User: The target is a cupin type-2 domain-containing protein, and the binder is a nanobody, with residues numbered sequentially along each chain.

Target: MIGNEKYNINTDIKFEALQLIDVQQLSNQCQEKWFNQTLCQVNDSVVRLGIIQGEFHWHKHDKEDELFYVISGKLFVEVEGREIELTPNQGFMVPREVLHRTRAPERTVMLMMSGCTVTPVGD

Starting nanobody: QVQLQESGGGLVQAGGSLRLSCAASGSNFEDLILGWYRQAPGKQRELVAHSLDEEHPVYADSVKGRFTISRDNAKNTVYLQMNSLKPEDTAVYYCNADEWEGGTITESYWGQGTQVTVSS

Predicted complex (target, then binder):
Amino acid sequence: MIGNEKYNINTDIKFEALQLIDVQQLSNQCQEKWFNQTLCQVNDSVVRLGIIQGEFHWHKHDKEDELFYVISGKLFVEVEGREIELTPNQGFMVPREVLHRTRAPERTVMLMMSGCTVTPVGD
Amino acid sequence: QVQLQESGGGLVQAGGSLRLSCAASGSNFEDLILGWYRQAPGKQRELVAHSLDEEHPVYADSVKGRFTISRDNAKNTVYLQMNSLKPEDTAVYYCNADEWEGGTITESYWGQGTQVTVSS
Repeated sequence: MIGNEKYNINTDIKFEALQLIDVQQLSNQCQEKWFNQTLCQVNDSVVRLGIIQGEFHWHKHDKEDELFYVISGKLFVEVEGREIELTPNQGFMVPREVLHRTRAPERTVMLMMSGCTVTPVGD
Repeated sequence: QVQLQESGGGLVQAGGSLRLSCAASGSNFEDLILGWYRQAPGKQRELVAHSLDEEHPVYADSVKGRFTISRDNAKNTVYLQMNSLKPEDTAVYYCNADEWEGGTITESYWGQGTQVTVSS
């Protein structure tokens, strides 16, 4: 079992319905190189804030598709056989059961959207 | 500082089985992300399997159902059981261990590799 101190993850929904979500303010308040926070739930999906600098391990989600959408910085999403570069206002959807990993050469802020059953670090 | 040593490679006929072992020394083994990669001639190194812990193995699609990664924390060893081998599984297989903190990989260690050759 991977210990909780290895991941900076908060899966509690941070914003109630009808509350403003200000991603820039949230990202400015966080000094971590890697951080993951569930922001809100929309139907059966969650929207999560992601901050990354460095490399995350290979993983997949058995039941959930996952959209990555970059707000600032640069994200590389590696899948078998290729790597996709995302810059601000670009997104990439990784379907369920597809192995992937992410890396960011500079501090990168992104949104992620996936089914509400998602385990953020993978299955 | 982690040092990795693979063993168990060799020549096998298609349909056969091999078990690779990788012994780790150094850091806290239980906290490492352990994995196997392979590199065939003229190709890029690719993920085969890795294990976040005993309950979370991940496999490349090409080996799913045929290969099993396992770890023995008491022996500081990770294994790859390879069944139903095919000629396209021929490659040098590398053991990998990653340290990570705060959600990011901080150090990567690699073994020297062990050759697996699957004949028709």

Model: All structures and binding outcomes here are computed predictions, not laboratory measurements.

User: With the starting nanobody as the template, what do Asp53Ile, Val58Ser and Trp100Lys together do to binding?

Model: They weaken predicted binding, so the template stays. Binder positions 53 and 58 lie in CDR2, and 100 in CDR3. Neither design is placed reliably on the target, so contacts cannot explain the loss, and no single mutation can be blamed.

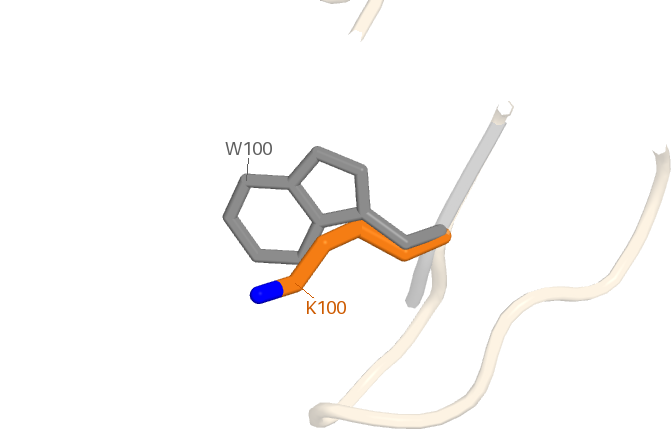
Trp100Lys is shown with the old binder laid onto the new pose, old side chain gray and new orange; target residues, blue in close-ups, are too distant to appear. In every panel, a dashed line is a polar contact in that particular model; a bond that most other predictions lack is treated as absent in the text.

User: Does Val58Arg do anything to binding at all?

Model: Yes, it is predicted to weaken it, and is dropped. A small hydrophobic CDR2 side chain becomes long and positively charged, but neither version has a trustworthy interface to interpret.

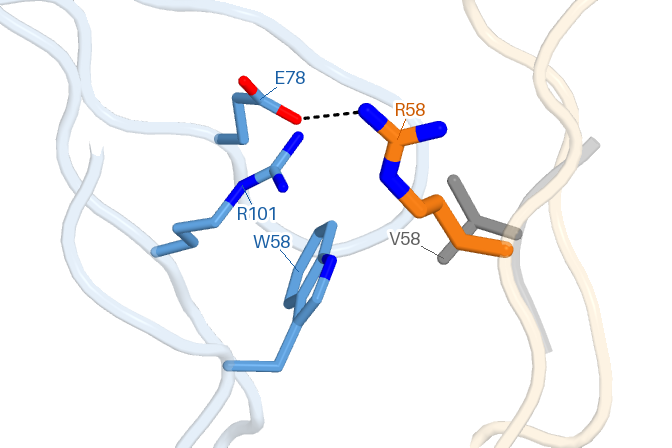
Val58Arg is shown with target Trp58, Glu78 and Arg101, the old binder laid onto the new pose.

User: Explain what Asp53Leu does to binding.

Model: It impairs modelled binding, so Asp53 stays. Replacing this CDR2 negative charge with a hydrophobic group leaves the nanobody's placement uncertain and the cause unknown.

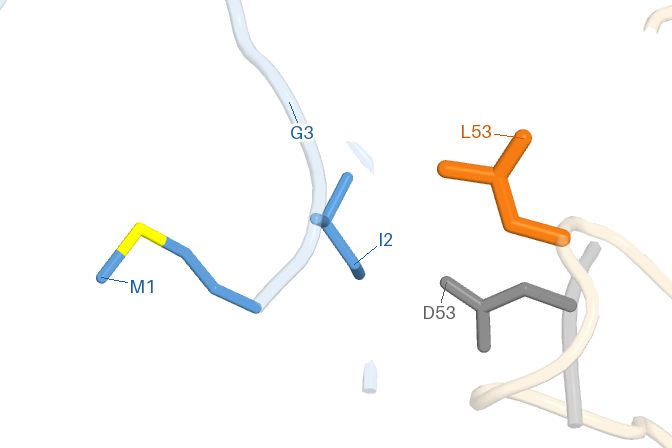
Asp53Leu is shown with target Met1, Ile2 and Gly3.

User: Should the Ile33Ala variant be considered a downgrade from the template?

Model: Yes, a predicted downgrade. Alanine removes most of this CDR1 side chain, but there are no dependable contacts to compare.

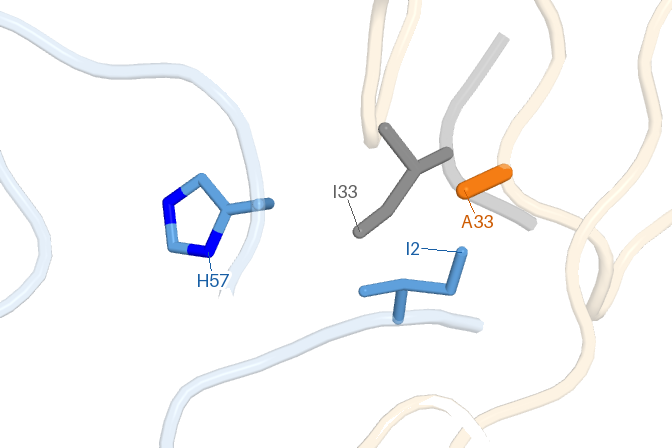
Ile33Ala is shown with target Ile2 and His57.

User: What does Ile33Asn do to binding?

Model: It also weakens predicted binding, again without a settled interface. Neither a smaller nor a polar residue helps here on this template, which keeps Ile33.

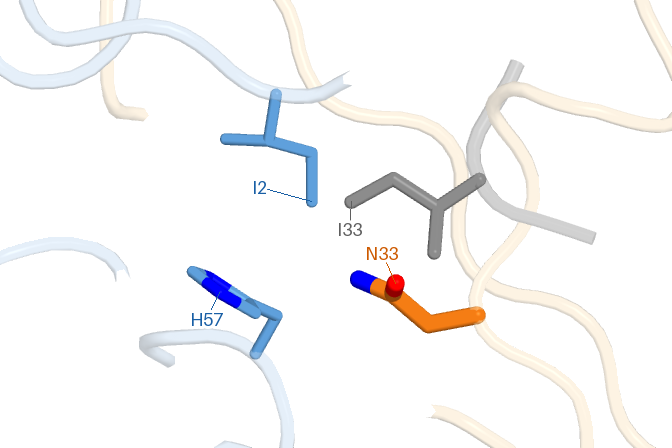
Ile33Asn is shown with target Ile2 and His57.

User: Do Ile33Leu, His56Tyr and Gly102Tyr together do anything to binding?

Model: Yes, they are expected to weaken it, and none is kept. They reshape a CDR1 side chain and put tyrosines in CDR2 and CDR3. The binding geometry remains unresolved, and their effects cannot be separated.

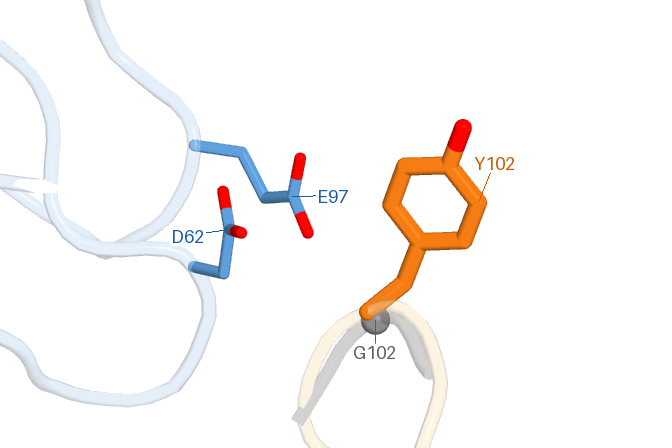
Gly102Tyr is shown with target Asp62 and Glu97, the old binder laid onto the new pose.

User: Explain what Thr104Leu does to binding.

Model: It greatly enhances predicted binding, and this variant becomes the template. With threonine at this CDR3 position, the nanobody has no reliable placement. With leucine it has one, and Leu104 nestles against target Lys33, Trp34, Ile52, Gln53, Gly54 and Glu55. The target's tryptophan and isoleucine offer a nonpolar surface, which plausibly suits leucine better than the shorter, hydroxyl-bearing threonine and lets it anchor the loop.

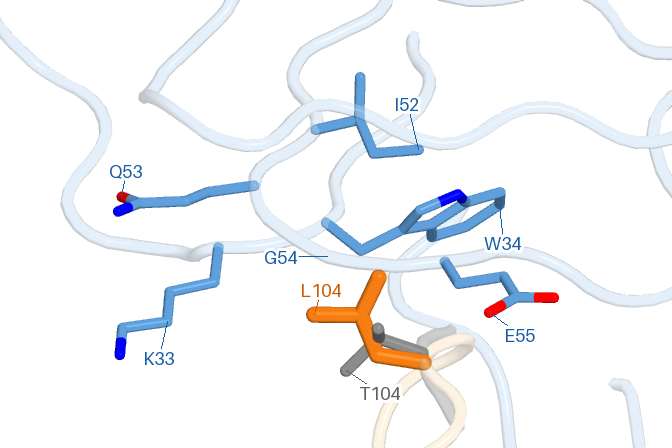
Thr104Leu is shown with target Lys33, Trp34, Ile52, Gln53, Gly54 and Glu55.

User: Is the variant with Leu52Val, Val58Arg and Gly102Phe a downgrade from this template?

Model: Yes, a large predicted downgrade. In the template, binder Leu52 in CDR2 rests against target Ile2 and His57, binder Val58 meets target Leu99, and binder Gly102 grazes target Lys6, Asn8 and Trp34. The variant loses that defined arrangement. Arginine may suit the nonpolar contact poorly, or phenylalanine may crowd the loop. Val58Arg alone also fares worse in the starting nanobody, but its share here is unknown.

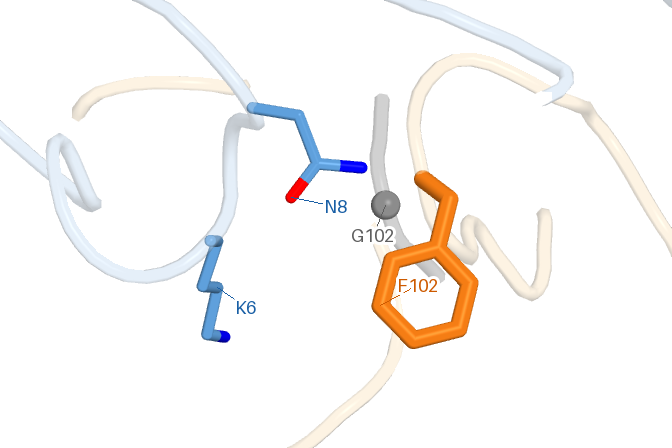
Gly102Phe is shown with target Lys6 and Asn8, the variant laid onto the template's pose.

User: What does His56Ile do to binding?

Model: It weakens computed binding, so His56 stays. This CDR2 histidine lies against target Met1, whereas isoleucine only brushes target Asp123. A purely hydrophobic side chain is probably a poor partner for that acidic residue, and gains little in exchange for the old contact.

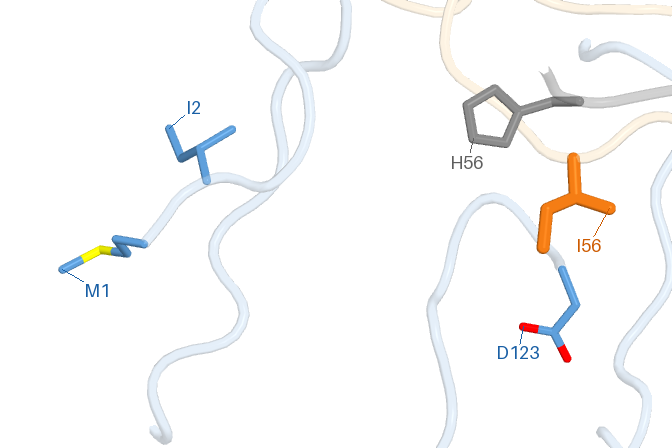
His56Ile is shown with target Met1, Ile2 and Asp123.

User: Does Leu104His do anything to binding at all?

Model: Yes, it sharply weakens predicted binding. The leucine's fit against target Trp34, Ile52 and their neighbours gives way to an uncertain placement of the whole nanobody. Since histidine and threonine both fall well short, the site appears to favor leucine's nonpolar character and shape over mere bulk.

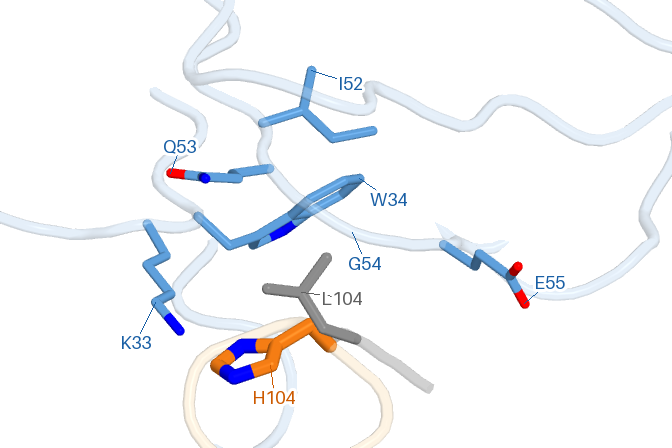
Leu104His is shown with target Lys33, Trp34, Ile52, Gln53, Gly54 and Glu55.

User: Explain what Leu52Pro, Gly102Asp and Leu104Gly do together.

Model: They severely impair modelled binding, and the template stands. No credible interface remains. Glycine removes the side chain that sits against target Trp34 and Ile52, a likely cause given the other results at binder position 104. However, proline could also distort CDR2 beside target His57, and aspartate adds charge near target Lys6, so the blame cannot be divided.

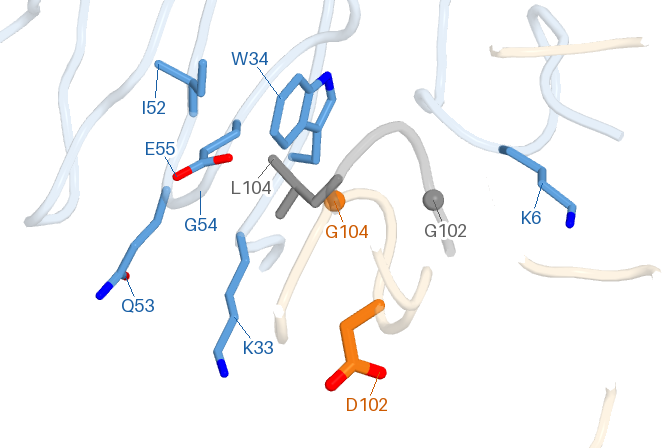
Leu104Gly and Gly102Asp are shown with target residues including Lys6, Trp34, Ile52 and Glu55.

User: Should the Ile105Leu variant count as a downgrade?

Model: Yes, the predicted drop is large, so Ile105 stays. This CDR3 residue leans on target Glu55 and shares a backbone hydrogen bond with it, while the leucine variant cannot be placed with confidence. Isoleucine branches next to the backbone and favors extended conformations, so it may hold the loop in shape for that bond. The contacts alone do not explain so large an effect.

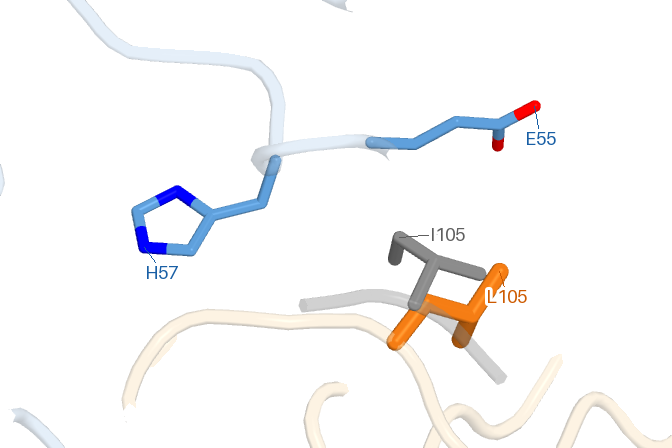
Ile105Leu is shown with target Glu55 and His57.

User: What does Gly102Ala do to binding?

Model: Nothing notable; predicted binding holds steady, and the template keeps glycine. Binder Gly102 skims target Lys6, Asn8 and Trp34, while alanine forms a backbone-to-backbone hydrogen bond with that lysine. There seems to be room for a methyl group, but the new bond brings no clear net gain.

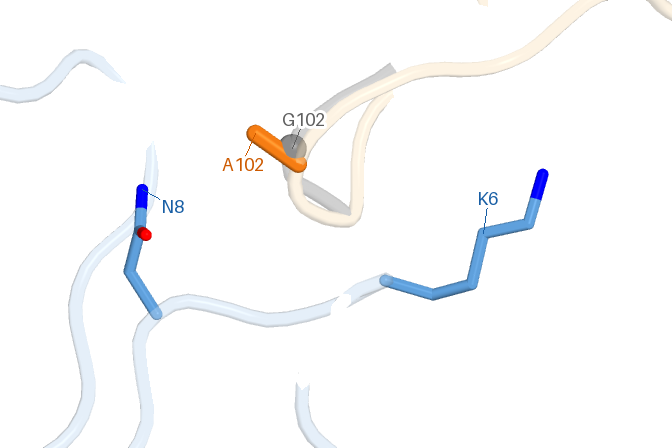
Gly102Ala is shown with target Lys6 and Asn8.

User: Do Leu52Gln, His56Leu and Trp100Ala together do anything to binding?

Model: Yes, they are predicted to weaken it greatly, and are discarded. In the template, binder Leu52 contacts target Ile2 and His57, binder His56 contacts target Met1, and binder Trp100 lies against target Lys6, Tyr7 and His57. The variant has no dependable placement. Losing the broad tryptophan ring could be costly, as could a polar residue at 52 or a hydrophobic one at 56, but none is isolated here.

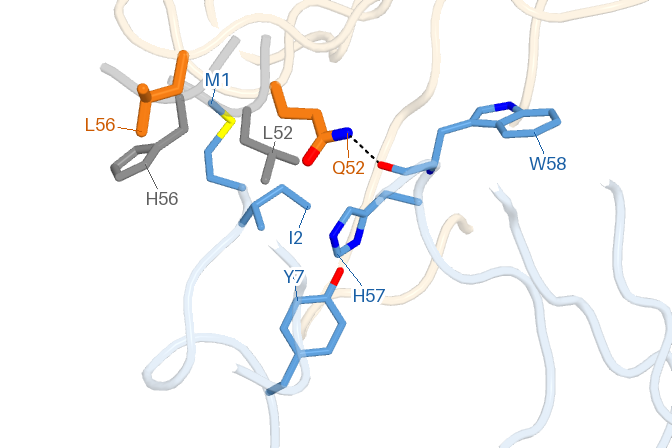
Leu52Gln and His56Leu are shown with target Met1, Ile2, Tyr7, His57 and Trp58.

User: Explain what Ile33Gly, Leu52Ile and His56Arg do together.

Model: They greatly enhance predicted binding, and all three enter the template. Where binder His56 touches target Met1, Arg56 hydrogen-bonds to target Tyr7 and the backbone of target Val121, and lies against target Asp123. Its reach, hydrogen-bond donors and positive charge plausibly suit this acidic end of the target chain.

Binder Ile52 keeps the contact with target His57 but not with target Ile2, and binder Gly33 gives up isoleucine's contact with that histidine. Elsewhere, binder Val58 gains a contact with target Lys60, and binder Lys64 is no longer close to that like charge. Arginine offers the most visible explanation, but the gain belongs to the three mutations together.

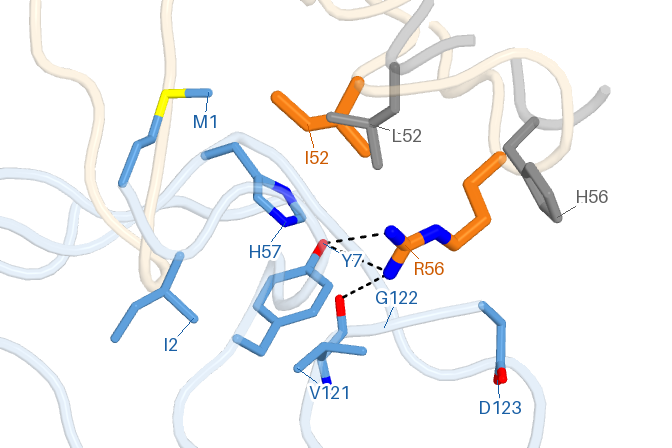
His56Arg and Leu52Ile are shown with target residues including Tyr7, His57, Val121 and Asp123.

User: Which design is best overall?

Model: The one carrying Ile33Gly, Leu52Ile, His56Arg and Thr104Leu. It has a confidently modelled interface and is predicted to bind far better than the starting nanobody.

Final nanobody: QVQLQESGGGLVQAGGSLRLSCAASGSNFEDLGLGWYRQAPGKQRELVAHSIDEERPVYADSVKGRFTISRDNAKNTVYLQMNSLKPEDTAVYYCNADEWEGGLITESYWGQGTQVTVSS

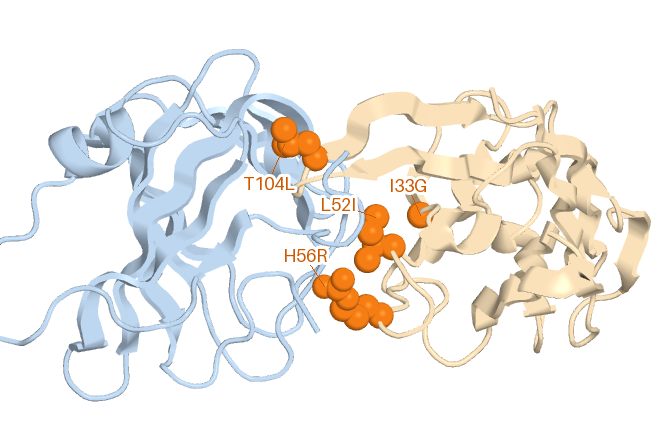
The final complex is shown with the target pale blue, the binder pale orange and the side chains that differ from the start as orange spheres.

User: What does this target want from a binder?

Model: The predictions favor a CDR3 with leucine at 104, against target Trp34 and Ile52, and isoleucine at 105, pairing its backbone with target Glu55. Single mutations support both. Nearby, binder Trp100 covers target Lys6 and Tyr7, while binder Gly102 and Gly103 hydrogen-bond to that lysine's backbone. Alanine appears tolerable at 102.

In CDR2, they favor arginine at 56, in combination with Ile52 and CDR1's Gly33, and retain a nonpolar Val58 against target Lys60 and Leu99. Binder Tyr37 hydrogen-bonds to target Trp58, which binder Leu47 and His50 also contact, though no variant tests those positions.

The predictions argue against threonine or histidine at binder position 104, isoleucine at 56, and even the seemingly mild switch to leucine at 105. Removing the ring at 100 or adding bulk or charge at 102 also looks risky, though that evidence comes only from combined mutations.